# Reshaping a nanobody against a multi-ubiquitin domain-containing protein

The surface that our nanobody covered combined acidic side chains, a protruding proline loop and the face of a short helix. It belonged to a multi-ubiquitin domain-containing protein from a Chloroflexota bacterium. All structures and binding effects here were computed rather than measured, and may be mistaken.

The target, possibly a single domain of that protein: MVEQKDTITIVVNARQKVVPVEELTPDGEISFGQVLALASDTPGWLRPGTNIVYTVSFRNAAGRPPDGVLLEGQDVKIQDGTIFNATATDRS

The starting nanobody: QVQLVESGGGLVQPGGSLRLSCVASGFTSDYYSVNWFRQAPGKEREFVAGVYTSNGKIYYADSVKGRFTVSRDDAKNTVYLQMNSLKPEDTGVYYCKRLDDYVLLSLWGQGTQVTVSS

We numbered each chain sequentially, without an antibody numbering scheme. At the outset, the binder's CDR3 lay against target Glu22, Glu23 and the helix from Gly33 to Ala37, while CDR2 reached target Thr25, Pro26 and Asp75. Each candidate was built from, and compared with, the best design so far: the incumbent.

## p.Tyr102Gln

Binder Tyr102, in CDR3, rested on target Gly33 and Leu36 and hydrogen-bonded to Glu72. With glutamine there, the candidate was predicted to bind far worse. Gln102 only grazed target Gly33 and Ala37, although binder Tyr31 picked up a hydrogen bond to Glu72. A flexible amide probably could not replace a broad ring against the helix.

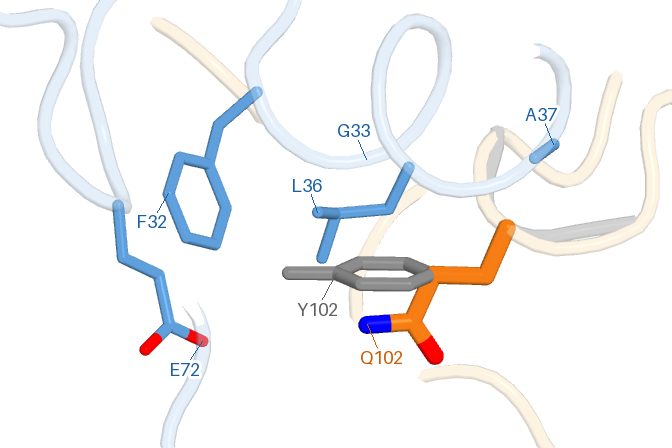
The site of p.Tyr102Gln, with the old side chain gray, the new one orange, and target residues including Gly33, Leu36 and Glu72 blue. These views use one predicted model apiece and draw its polar contacts as dashes; only those that persist from model to model count as bonds in the text.

## p.Asp101Leu

Next door, binder Asp101 hydrogen-bonded to target Ser31 and leaned on Gly33 and Gln34. Leucine made predicted binding far worse, and no reliable pose emerged. Aspartate often suits the start of a helix, where a bulkier, nonpolar group may have fitted poorly.

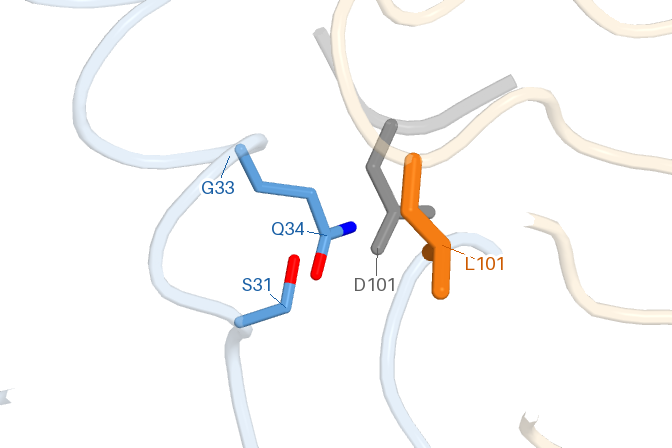
p.Asp101Leu beside target Ser31, Gly33 and Gln34.

## p.Leu99Phe

Binder Leu99, also in CDR3, lay against target Glu23. The phenylalanine candidate was expected to bind far worse. Its placement was uncertain, but a rigid ring may have been too large for this spot.

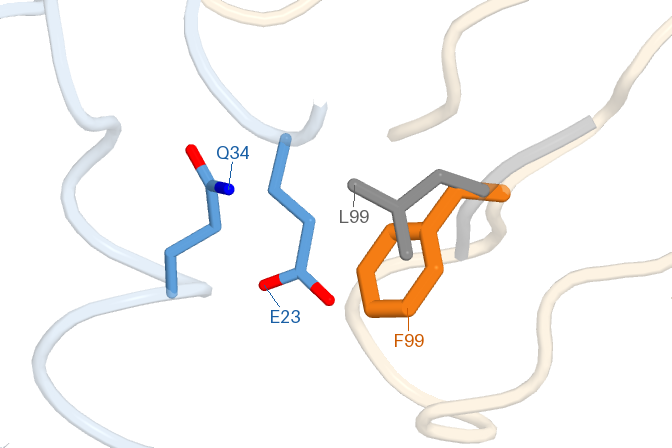
p.Leu99Phe laid onto the earlier design's pose, near target Glu23 and Gln34.

## p.Ser54Gly

In CDR2, binder Ser54 offered a hydrogen bond to target Asp75. Far worse binding was predicted for glycine, with no settled pose. Besides removing the hydroxyl, the substitution may have loosened the loop.

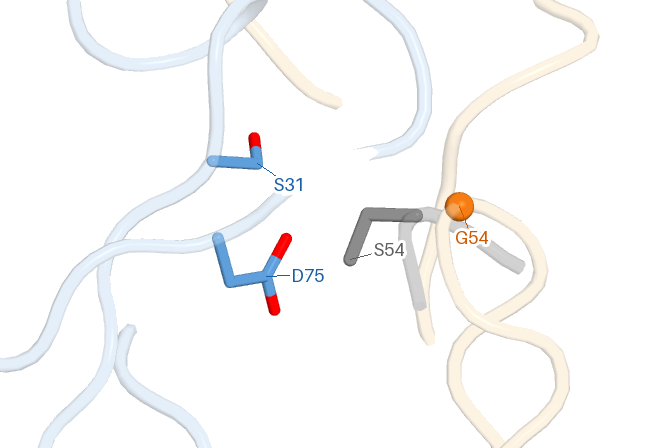
p.Ser54Gly laid onto the earlier design's pose, with target Ser31 and Asp75.

## p.Tyr59Asn

Binder Tyr59, at the end of CDR2, covered target Thr25 and Pro26. Asparagine left the candidate predicted to bind far worse. No dependable complex formed in the model, perhaps because this short, polar side chain offered the proline too little surface.

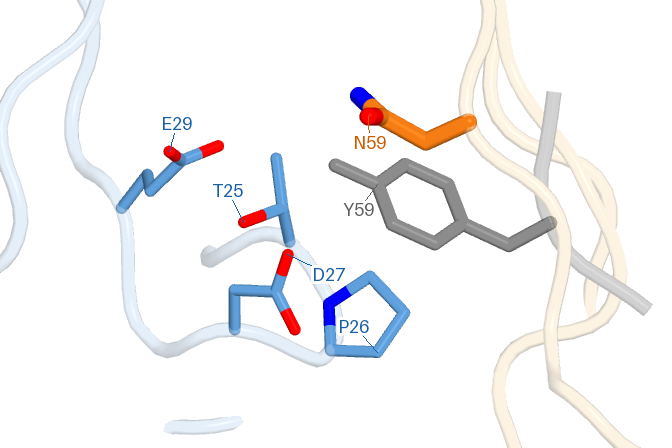
p.Tyr59Asn by target Thr25, Pro26, Asp27 and Glu29.

## p.Asp30Ser + p.Ser54Gly + p.Tyr102Ser

Binder Asp30, in CDR1, had no consistent partner, whereas Ser54 bonded to target Asp75 and Tyr102 met Gly33, Leu36 and Glu72. Together, these substitutions were predicted to make binding far worse, and the pose was unresolved. The glycine had already been costly alone, and losing the ring probably added to the damage.

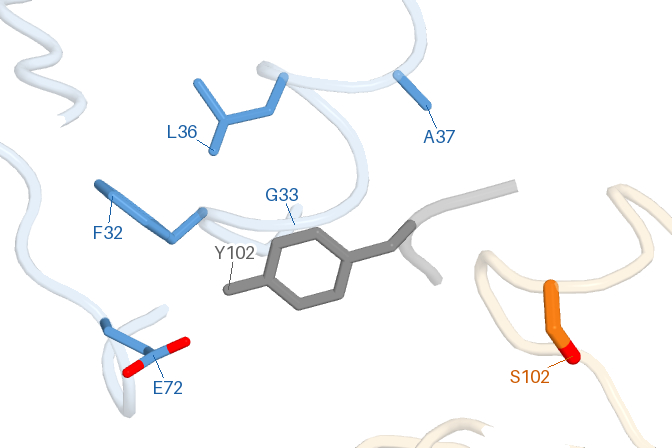
p.Tyr102Ser laid onto the earlier design's pose, facing target Gly33, Leu36 and Glu72.

## p.Leu104Pro

Binder Leu104, in CDR3, sat against target Gln34, Ala37 and Leu38. The proline candidate was predicted to bind better and became the incumbent.

Pro104 itself only brushed target Ala37 and Ser40, but the interface shifted. Binder Phe37 now rested on target Glu22, binder Arg45 formed a salt bridge with that glutamate, and binder Tyr52 hydrogen-bonded to the backbone of target Thr25. Binder Tyr31, Tyr52 and Ser54 gave up their respective holds on target Glu72, Pro26 and Asp75. Proline, compact and restrictive to the backbone, may have shaped CDR3 so that the rest of the nanobody settled more favorably.

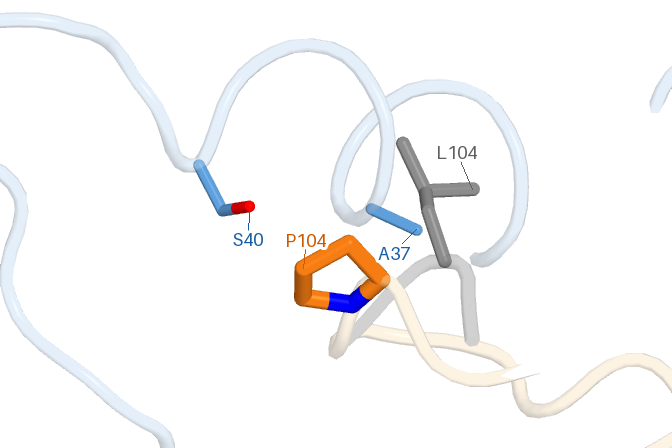
p.Leu104Pro near target Ala37 and Ser40, with the old binder laid onto the new pose.

## p.Tyr59Pro

Binder Tyr59 still covered target Thr25 and Pro26. With proline here, modelled binding was far worse. Pro59 retained only Pro26. Binder Lys57 gained a salt bridge to target Asp75, but the new bonds from binder Arg45 and Tyr52 disappeared. Proline probably lacked reach and may have distorted the local backbone.

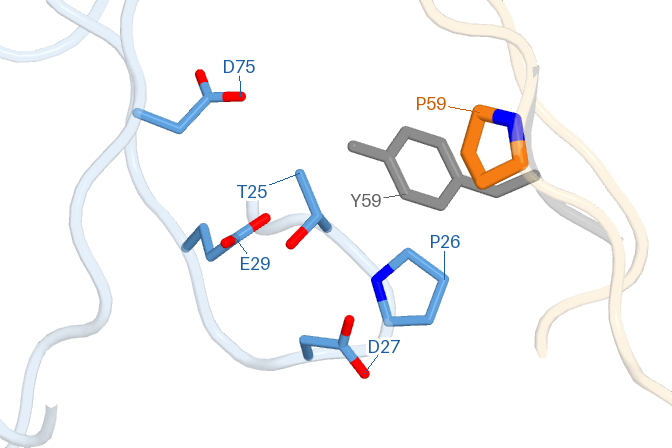
p.Tyr59Pro with target Thr25, Pro26 and Asp75.

## p.Tyr52Ser + p.Ser54Gln + p.Tyr102Val

In the incumbent, binder Tyr52 hydrogen-bonded to the backbone of target Leu24 and Thr25, and Ser54 skimmed target Ser31, Gly73 and Asp75. Binder Tyr102 nestled among target Phe32, Gly33, Leu36, Pro48 and Tyr54, bonding to Glu72 and, backbone to backbone, to Gly33. This candidate was predicted to bind far worse and found no convincing pose. Removing both rings was a plausible cause, though the effects could not be separated.

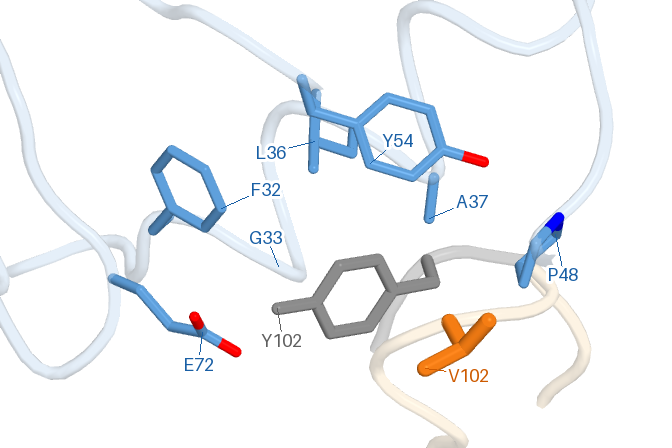
p.Tyr102Val laid onto the earlier design's pose, among target Phe32, Leu36, Pro48, Tyr54 and Glu72.

## p.Tyr31Gly + p.Tyr102His + p.Pro104Val

Binder Tyr31 lightly touched target Glu72, Tyr102 filled its niche by the helix, and Pro104 brushed target Ala37 and Ser40. The prediction was for far worse binding, without a trustworthy pose. Histidine may have underfilled the niche, while glycine and valine may have relaxed their loops.

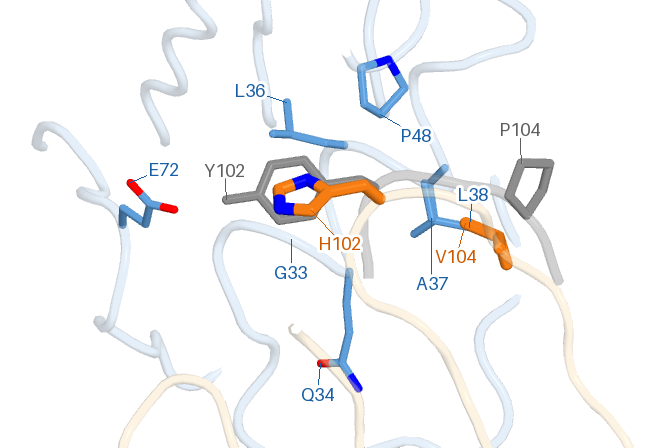
p.Tyr102His + p.Pro104Val laid onto the earlier design's pose, near target Leu36, Ala37, Pro48 and Glu72.

## p.Tyr52Leu + p.Leu99Phe + p.Tyr102His

Here binder Tyr52 had held the backbone of target Leu24 and Thr25, Leu99 had touched Glu23 and Gln34, and Tyr102 had occupied its niche. The combination was expected to bind far worse and could not be placed with confidence. Phe99 had been harmful alone, so the other substitutions could not be judged individually.

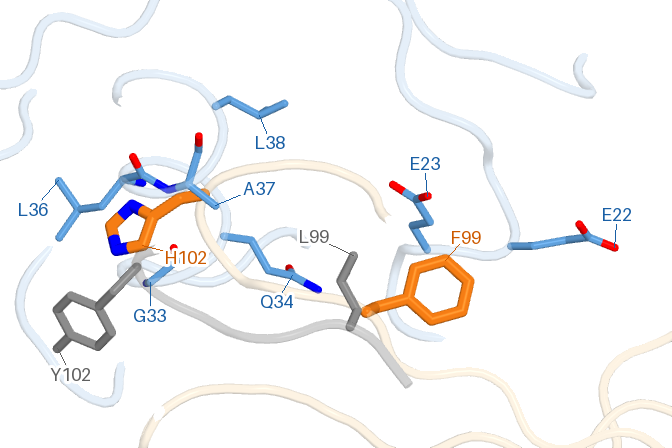
p.Tyr102His + p.Leu99Phe laid onto the earlier design's pose, by target Glu23, Gly33, Gln34 and Leu36.

## p.Tyr52Trp + p.Asn55Thr + p.Leu99Thr

Binder Tyr52 bonded to the backbone of target Leu24 and Thr25, its CDR2 neighbor Asn55 bonded to Asp75, and Leu99 touched Glu23 and Gln34. Better binding was predicted, and all these substitutions passed into the new incumbent.

Trp52 lay across target Leu24 and Thr25 without the former hydrogen bonds, Thr55 skimmed Gly73 to Asp75, and Thr99 kept Glu23. Binder Lys57 paired with target Asp75, while binder Asn35 bonded to the backbone of target Glu22 and binder Lys97 leaned on that residue. Binder Tyr102 and Val103 lost their respective packing against target Gly33 and Pro48. A broader ring at 52 and less bulk at 99 may have improved the fit, but no substitution could take sole credit.

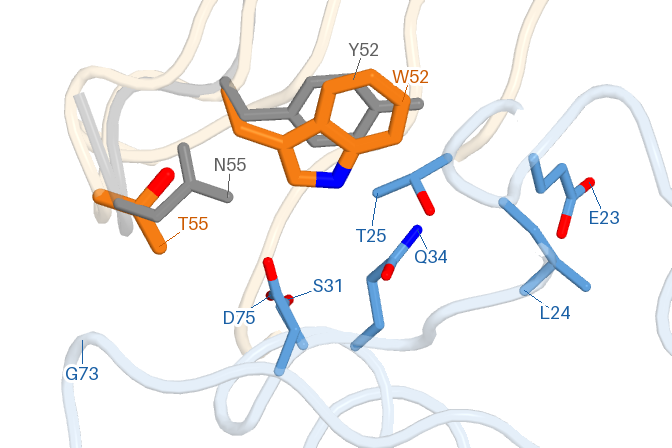
p.Tyr52Trp + p.Asn55Thr with target Leu24, Thr25, Gly73 and Asp75.

## p.Ser106Ala

Binder Ser106, late in CDR3, hydrogen-bonded to target Glu23. Alanine was predicted to bind about equally well, and the incumbent stayed. Ala106 scarcely reached Glu23, while binder Tyr102 regained its packing on target Gly33. The hydroxyl therefore seemed dispensable.

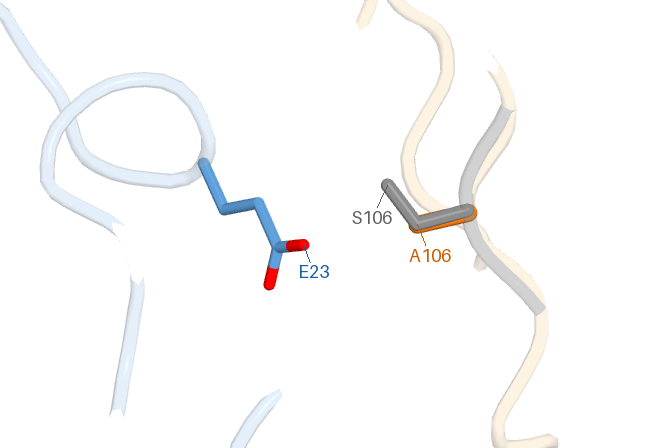
p.Ser106Ala next to target Glu23.

## p.Asp101Tyr

By now, binder Asp101 simply rested on target Gly33. Tyrosine there was predicted to bind far worse. Tyr101 spread over target Ser31, Gly33 and Gln34, and binder Tyr102 regained Gly33, but binder Lys97 slipped off target Glu22. As with leucine, added bulk or lost charge may have outweighed any extra contact.

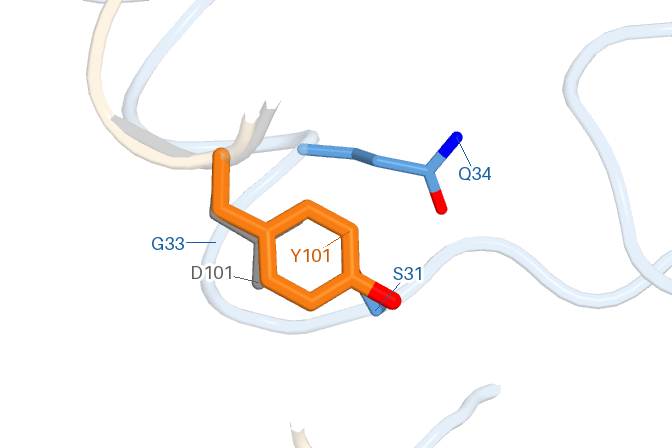
p.Asp101Tyr against target Ser31, Gly33 and Gln34.

## p.Ser106Tyr

This candidate replaced binder Ser106, the hydrogen-bond partner of target Glu23, with a large ring. Its computed binding was far worse. Tyr106 hardly met Glu23, and although binder Tyr102 regained target Gly33, binder Asn35 and Lys97 lost their holds on target Glu22. Since alanine was tolerated, size was the likelier problem.

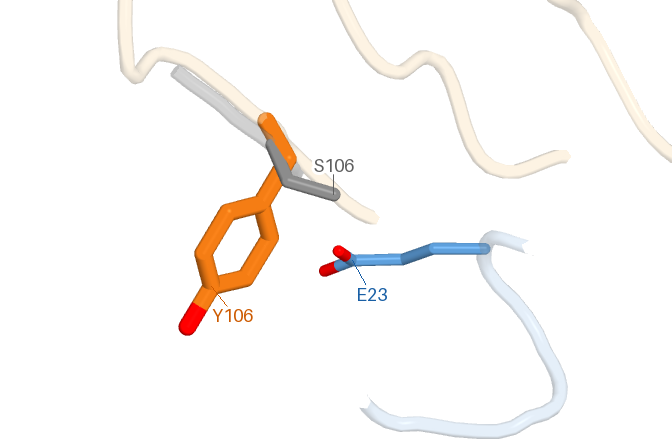
p.Ser106Tyr beside target Glu23.

## p.Pro104Leu

Binder Pro104, in light contact with target Ala37 and Ser40, went back to leucine. The reversal was predicted to bind far worse. Leu104 recovered target Gln34, Ala37 and Leu38, and binder Thr55 and Lys57 gained contacts with target Asp75 and Glu29, respectively. Around target Glu22, however, binder Asn35 and Phe37 let go, and Lys97 traded packing for a hydrogen bond to its backbone. This again suggested that proline helped by positioning other residues.

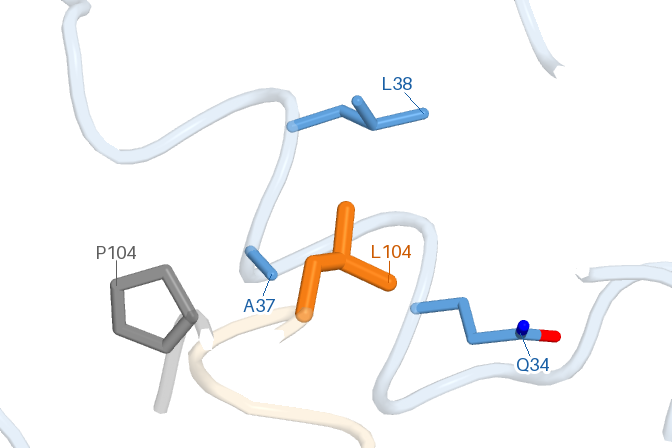
p.Pro104Leu by target Gln34, Ala37 and Leu38, with the old binder laid onto the new pose.

## p.Tyr59Arg

Binder Tyr59, lying over target Thr25 and Pro26, became arginine. Predicted binding was essentially unchanged, so we kept the incumbent. Arg59 held Pro26, which binder Trp52 now also touched. Binder Thr55 leaned on target Asp75, and binder Lys57 paired with target Glu29. Arginine's length and flat tip may have supplied coverage that asparagine and proline could not.

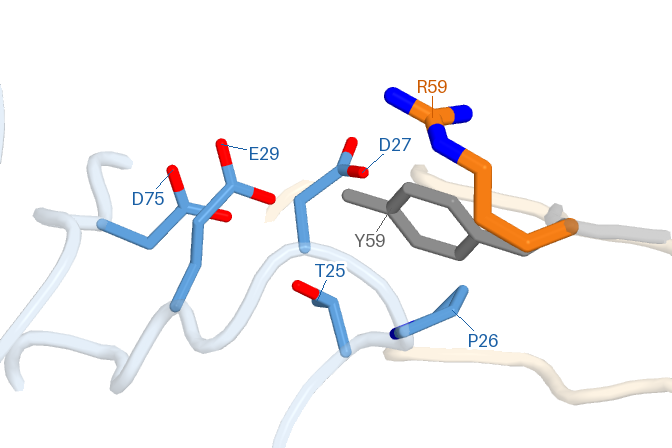
p.Tyr59Arg with target Thr25, Pro26, Glu29 and Asp75.

## The resulting design

The best design carried p.Tyr52Trp + p.Asn55Thr + p.Leu99Thr + p.Leu104Pro. It was predicted to bind far better than the starting nanobody, with a confidently modelled interface.

Its sequence: QVQLVESGGGLVQPGGSLRLSCVASGFTSDYYSVNWFRQAPGKEREFVAGVWTSTGKIYYADSVKGRFTVSRDDAKNTVYLQMNSLKPEDTGVYYCKRTDDYVPLSLWGQGTQVTVSS

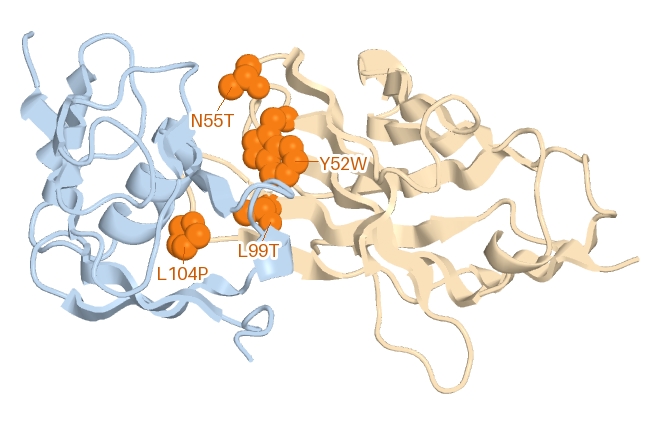
The whole final complex, with the target pale blue, the binder pale orange and the side chains that differ from the start as orange spheres.

## What this target wanted

The predictions favored tyrosine at binder position 102, against target Leu36, Pro48 and Tyr54 and bonded to Glu72. Every candidate that replaced it fared far worse, although only glutamine was tested alone. The target's Leu24 to Pro26 loop was best covered by large side chains: binder Phe47, Trp52, and tyrosine or arginine at 59.

Target Glu22 was cradled by binder Asn35, Phe37, Lys97 and Trp108, an arrangement apparently helped by proline at 104. The acidic surface also found complementary charges, with binder Lys97 pairing with target Glu23 and binder Lys57 with target Asp75.

Elsewhere on the binder, the predictions favored modest side chains: leucine or threonine at 99, aspartate at 101, and serine or alanine at 106. They argued against rings at those positions, leucine at 101 or 104, glycine at 54, and asparagine or proline at 59. Extra contact at a single position counted for less than how the whole nanobody sat.